User: How can a minibinder cover a site that combines greasy helix surfaces, scattered charges and a strand edge offering backbone hydrogen bonds? The target is a UBC core domain-containing protein from Rotaria sordida.

Target sequence: MQPPEVIITTPIHHPNVNEKNRLCDKRLNATSLWNNTTTLIEVLEIIVDALDNPKANDSPVNTDVAKEFTQQPAEYERKATAMIQKNGLPRS

Starting binder: MSFYKRLRKIFERIVDKNVKNKKDKKKIDEMYDKYEKEEPPKIPKGLSKTGKIPEIEVEPPKGISKKIFNKVFKELLEAYLKLAEEELQ

Predicted starting complex, target first:
């Protein structure tokens, strides 16, 4: 019984990705993501926006990374970029 | 041609390439966006800088194979990011 899950299957440095690799965003936590005429493009754009615009203030699920995001933003950016470069998939 | 119109054409090719079953094609096509957006896309700064994306898995709606859906979704995401980067130029 569950809302649609968005799982980040490669390691990522992000305050809104929890210990089970789930991307947590209120727009993705609607009780029926696919039942309310939500479209493929809308879900895609929400995911892109959530990954690119971390939310450290609202309800961070990774508090250590969220603290870094707010207190040491340059270090956060360096780690986040390095993690994607190390573990991300090439775009073709 | 507008960003979303170009993306729709790429989506159609992705579906033709990856989805053989006509029932699945129709279902995935119906899930696509029917709205005619005129707003420019939001350009992701972090993802576009590295040339790489994290691997993402989305639980699809009932009646579509998770494997097939995510193959289409992944290729669409890659196309979206590529087109969005072109809009910066």
């Amino acid at each position: 019984m569950q809302p649609p899950e968005v799982i980040i299957t490669t390691p990522i440095h992000h305050p809104n990705v929890n210990e089970k690799n789930r991307l947590c965003d209120k727009r993705l936590n609607a009780t029926s993501l696919w039942n309310n005429t939500t479209t493929l493009i809308e879900v895609l754009e929400i995911i892109v926006d959530a990954l690119d615009n971390p939310k450290a203030n609202d309800s961070p699920v990774n508090t250590d990374v969220a603290k870094e995001f707010t207190q040491q933003p340059a270090e956060y950016e360096r780690k986040a970029t390095a993690m994607i470069q190390k573990n991300g998939l090439p775009r073709s | 041609m507008s960003f979303y119109k170009r993306l729709r054409k790429i989506f159609e090719r992705i579906v033709d390439k990856n989805v053989k079953n006509k029932k699945d094609k129709k279902k995935i096509d119906e899930m696509y966006d029917k709205y005619e957006k005129e707003e420019p896309p939001k350009i992701p700064k972090g993802l576009s800088k590295t040339g790489k994306i994290p691997e993402i898995e989305v639980e699809p709606p009932k009646g579509i194979s998770k494997k097939i859906f995510n193959k289409v979704f992944k290729e669409l995401l890659e196309a979206y990011l590529k087109l969005a980067e072109e809009e910066l130029q």

Model: All structures and outcomes here are computed, not measured. The starting binder lays helix 4 against the target's L40, L44 and V48, and pairs its backbone with the target's E5, I7 and T9.

User: What does the binder change G46L do?

Model: In helix 3, G46 offers only a backbone hydrogen bond to target D52. Leucine makes a better predicted binder and is carried forward. It keeps that bond and packs against target A80, T81 and I84, probably covering surface that glycine leaves bare.

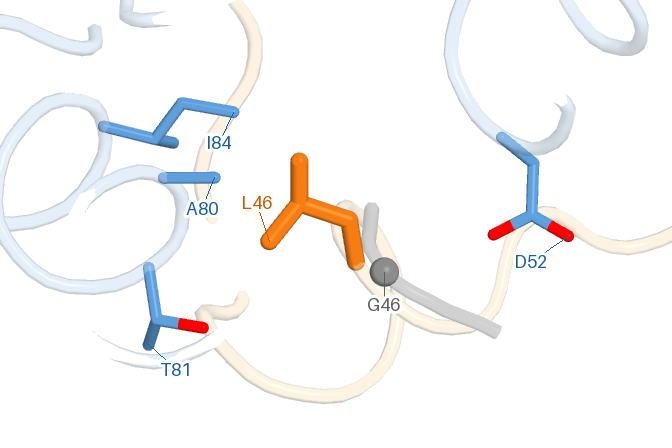
G46L is shown with the old residue gray, the new one orange, and target D52, A80, T81 and I84 blue. Only one of the repeated predictions is pictured each time, with dashes for its possible hydrogen bonds; the description keeps to bonds found in a majority of the models.

User: And R6K/P54I?

Model: R6 in helix 1 has no steady target partner, while loop residue P54 rests on target I8 and T10. The pair yields a better predicted binder, the new running best. K6 also lacks a partner, but I54 meets target T10, L51 and I84. That nonpolar packing plausibly helps, though neither change is tested alone.

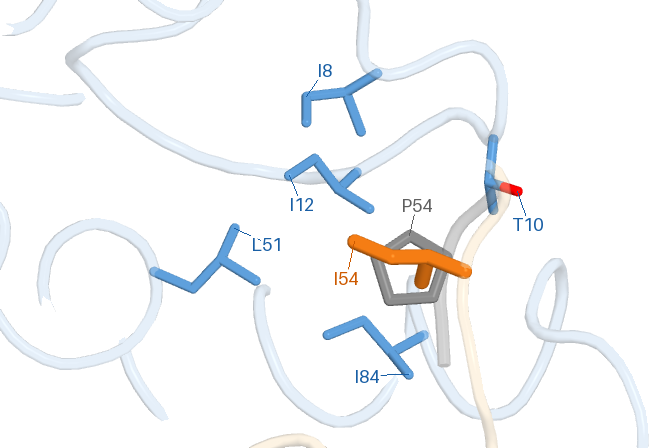
P54I is shown with target I8, T10, I12, L51 and I84.

User: What about K82E?

Model: K82, in helix 4, makes no lasting target contact. Predicted binding is about the same, so lysine stays. Glutamate only grazes target R91 and S92, apparently too little for its charge to matter.

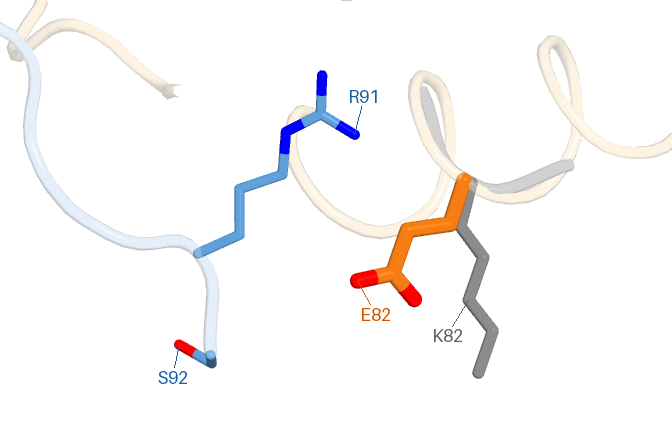
K82E appears beside target R91 and S92.

User: How does K52Q fare?

Model: Loop residue K52 lies against target I84 and G88, its backbone hydrogen-bonded to R91. The variant is a comparable predicted binder and is set aside. Glutamine preserves those contacts and adds target L89, suggesting the charge is dispensable.

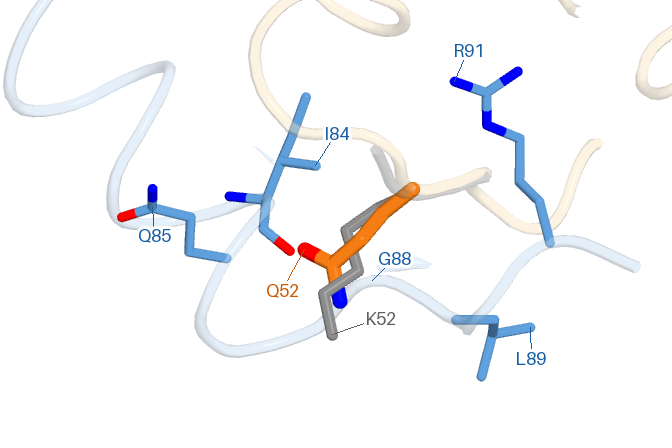
K52Q is drawn with target I84, Q85, G88, L89 and R91.

User: What comes of I43L?

Model: I43, in a loop, just brushes target D52. This trial gives a better predicted binder, which becomes the running best. Leucine touches D52 just as lightly, so the contacts do not explain the gain.

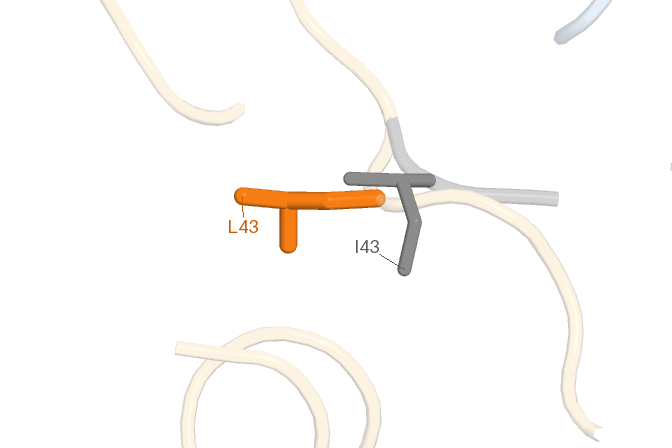
I43L is shown with no target residue close enough to draw.

User: And L7F?

Model: L7 in helix 1 skims target I41. Predicted binding holds level, and leucine remains. The ring settles against I41, but binder L76 loses contact with target I41 and L44, perhaps cancelling any benefit.

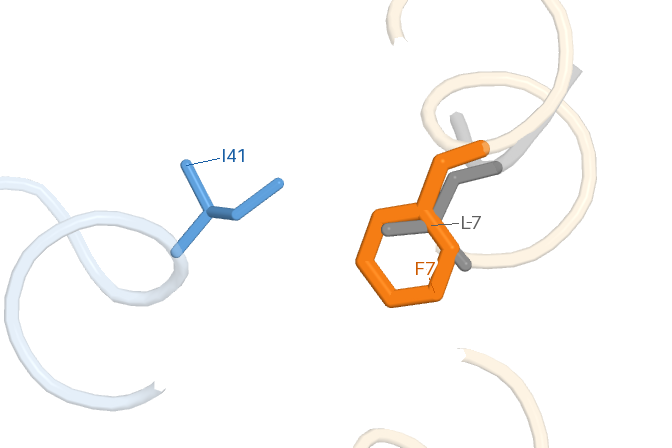
L7F appears next to target I41.

User: What happens with Y35F/L47I?

Model: Loop residue Y35 grazes target E42, and L47 in helix 3 lightly touches target L51, I84 and R91. The result is a poorer predicted binder and is dropped. F35 has no steady partner, I47 brushes only L51, and binder K52 loses its backbone bond to target R91. Isoleucine branches near the backbone and may suit this helix poorly, but either change could be responsible.

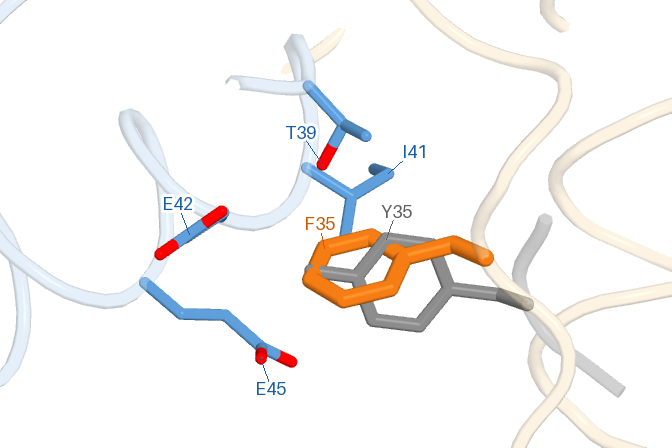
Y35F is shown with target T39, I41, E42 and E45.

User: And K45V/L47R?

Model: K45 in helix 3 lies against target D52 and bonds to it through the backbone, while L47 has the light contacts just described. This is a far poorer predicted binder, also dropped. V45 keeps the bond but loses the packing, and R47 merely grazes target I84. Valine's weak helix preference, or a charge near nonpolar surface, might unsettle the segment.

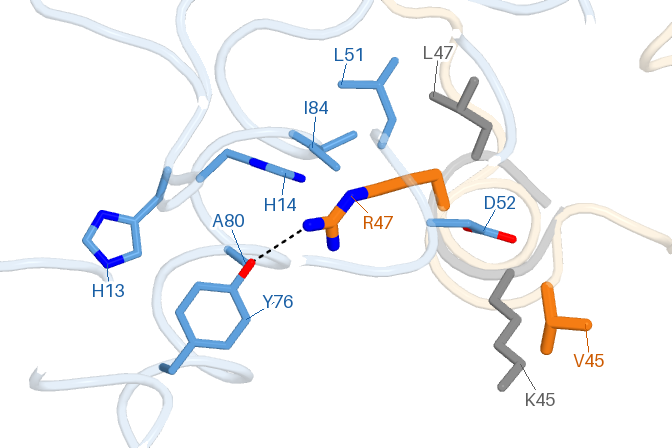
K45V/L47R is drawn with target residues including L51, D52, A80 and I84.

User: What does K52R do?

Model: In the running best, K52 contacts target I84, Q85, G88 and R91. Arginine makes neither a better nor a poorer predicted binder, so lysine stays. It reaches target L89 and P90 and hydrogen-bonds to the G88 backbone. As with glutamine, extra contacts here seem to add little.

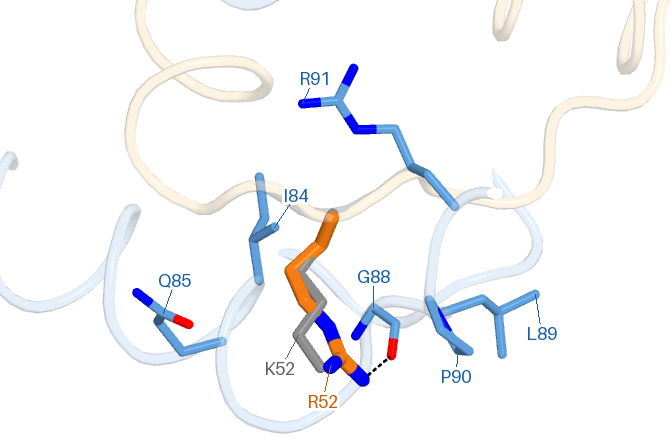
K52R appears with target I84, Q85, G88, L89, P90 and R91.

User: How about F11L?

Model: F11 in helix 1 sits against target L40. Predicted binding is essentially unchanged, and F11 is retained. Leucine still reaches L40, so that contact apparently needs no aromatic ring.

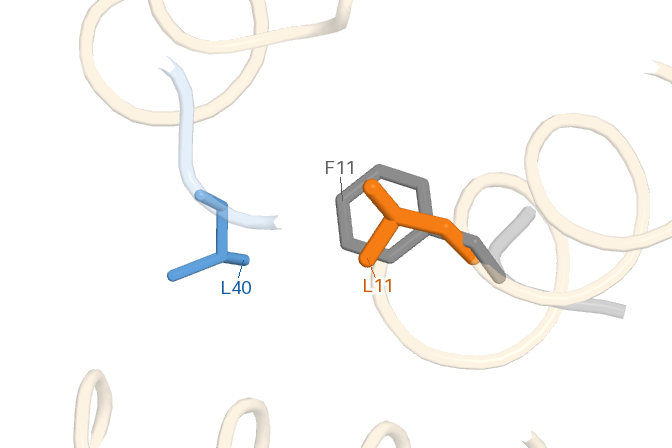
F11L is shown beside target L40.

User: And F73M/E85S?

Model: Both lie in helix 4, where F73 covers target L40, L44 and I47, and E85 forms a salt bridge with target R91. A poorer predicted binder results, and neither change is kept. M73 trades target I47 for V43, while S85 loses the bridge. Altered packing, lost charge pairing or both could account for the decline.

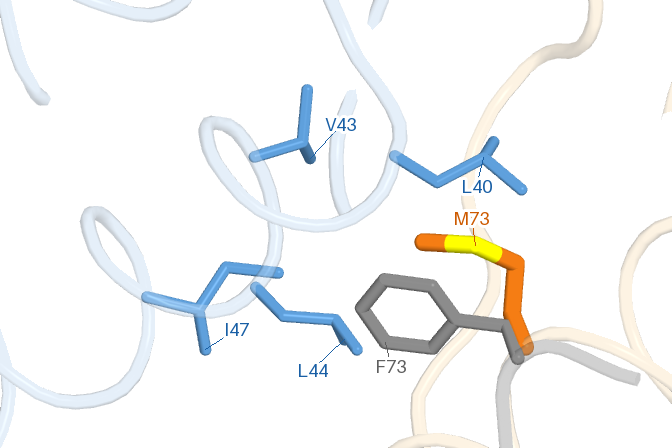
F73M is drawn among target L40, V43, L44 and I47.

User: What about I56L?

Model: I56, on the binder's strand, nestles against target I8 and I47. Leucine gives a similar predicted binder and is not adopted. It holds both contacts, suggesting that either branching pattern fits.

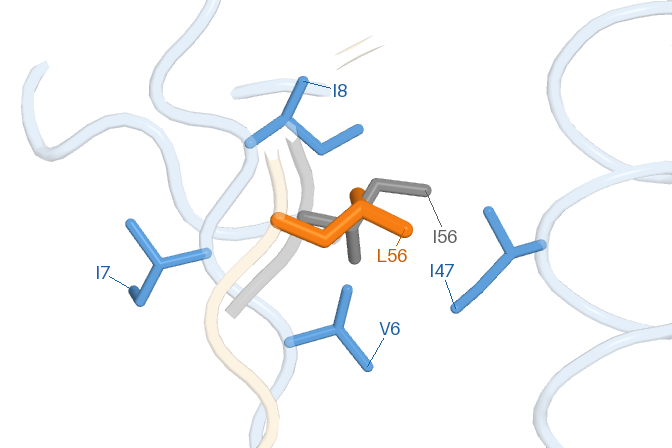
I56L appears with target V6, I7, I8 and I47.

User: How does F69Y turn out?

Model: F69 in helix 4 touches target W34 and L40. Predicted binding is much the same, leaving the running best in place. Tyrosine keeps only L40, while binder Y35 gains a hydrogen bond to target E45, possibly compensating.

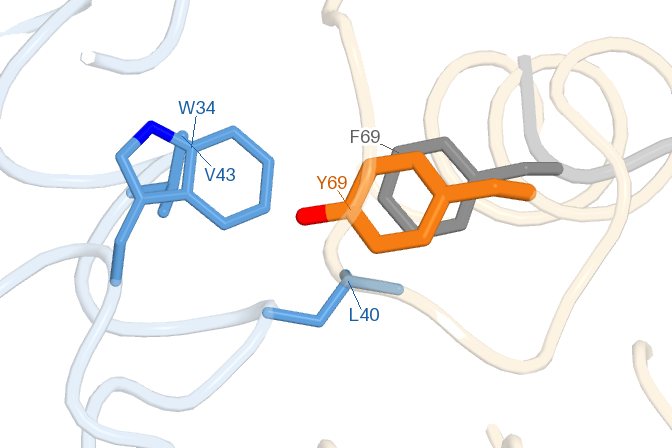
F69Y is shown with target W34, L40 and V43.

User: And Y4E?

Model: Y4 in helix 1 leans on target I41 and E45 and hydrogen-bonds to the latter. With glutamate, the design is a poorer predicted binder, so tyrosine stays. E4 has no steady target contact. Losing the ring and its bond likely explains this, and repulsion from E45 may contribute.

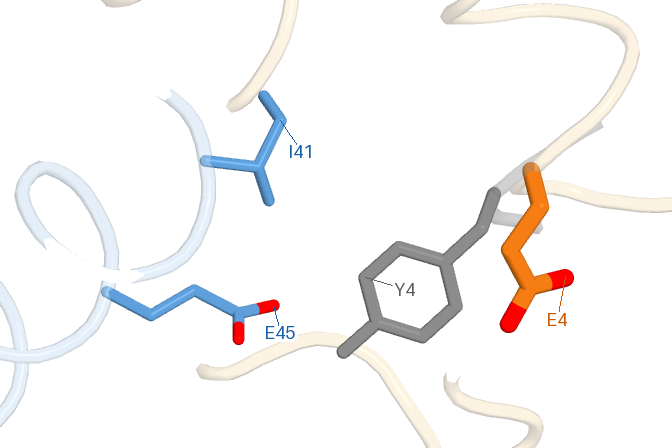
Y4E appears beside target I41 and E45.

User: What does Y35L do?

Model: Y35 has only its glancing contact with target E42. The variant is an equivalent predicted binder and is not kept. L35 finds no steady partner, so the tyrosine seems expendable. That casts suspicion on L47I in the earlier pair without proving it.

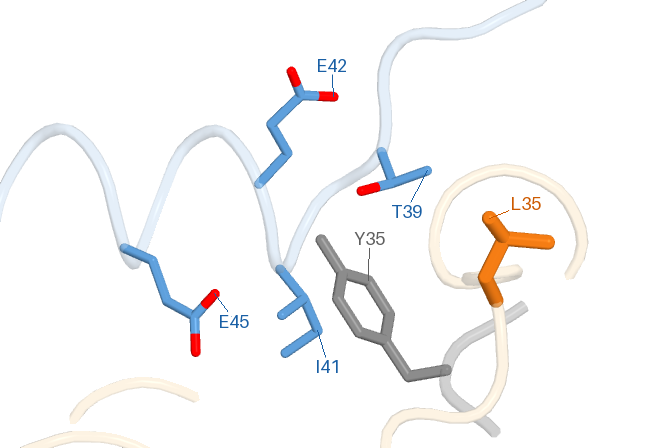
Y35L is drawn with target T39, I41, E42 and E45.

User: And L47M?

Model: L47 brushes target L51, I84 and R91. Predicted binding stays about level, and leucine remains. Methionine grazes target V48 and R91, and may be tolerated because it is nonpolar and suits helices. Binder K52 loses its backbone bond to R91, as in the poorer paired changes, so that loss alone probably does not explain them.

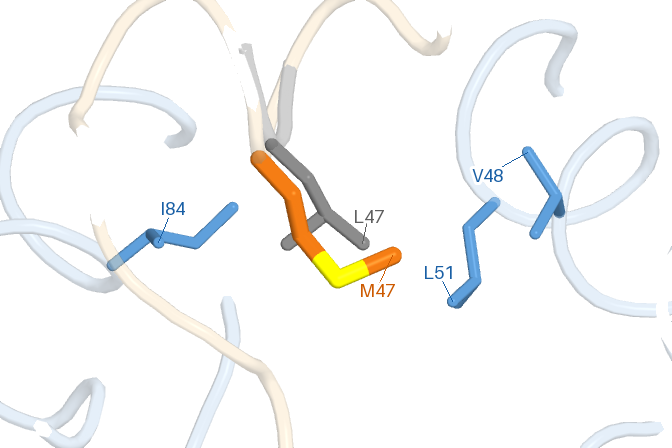
L47M is shown with target V48, L51 and I84.

User: Which design is best overall?

Model: The design carrying R6K/I43L/G46L/P54I is a far better predicted binder than the start, with a confidently modelled interface.

Final binder: MSFYKKLRKIFERIVDKNVKNKKDKKKIDEMYDKYEKEEPPKLPKLLSKTGKIIEIEVEPPKGISKKIFNKVFKELLEAYLKLAEEELQ

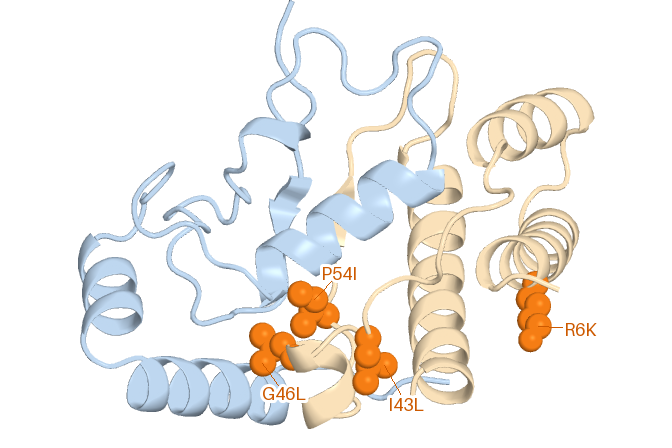
The whole complex shows the target pale blue, the binder pale orange and the R6K/I43L/G46L/P54I side chains as orange spheres.

User: What does this target want from a binder?

Model: The predictions favor nonpolar side chains around target I84: leucine at binder position 46 and probably isoleucine at 54. They also favor leucine at 43, for unclear reasons. Binder F69, F73, L76, L77 and Y80 supply hydrophobic cover for target W34, L40 and L44, while binder residues 53, 55, 57 and 59 pair backbone to backbone with the target. Binder Y4 provides a ring and hydroxyl for target E45, and acidic binder E85 pairs with target R91.

On the binder, the predictions argue against glutamate at 4 and against Y35F/L47I, F73M/E85S and especially K45V/L47R. Positions 11 and 56 tolerate leucine, and added contacts at 7 or 52 bring no clear predicted gain.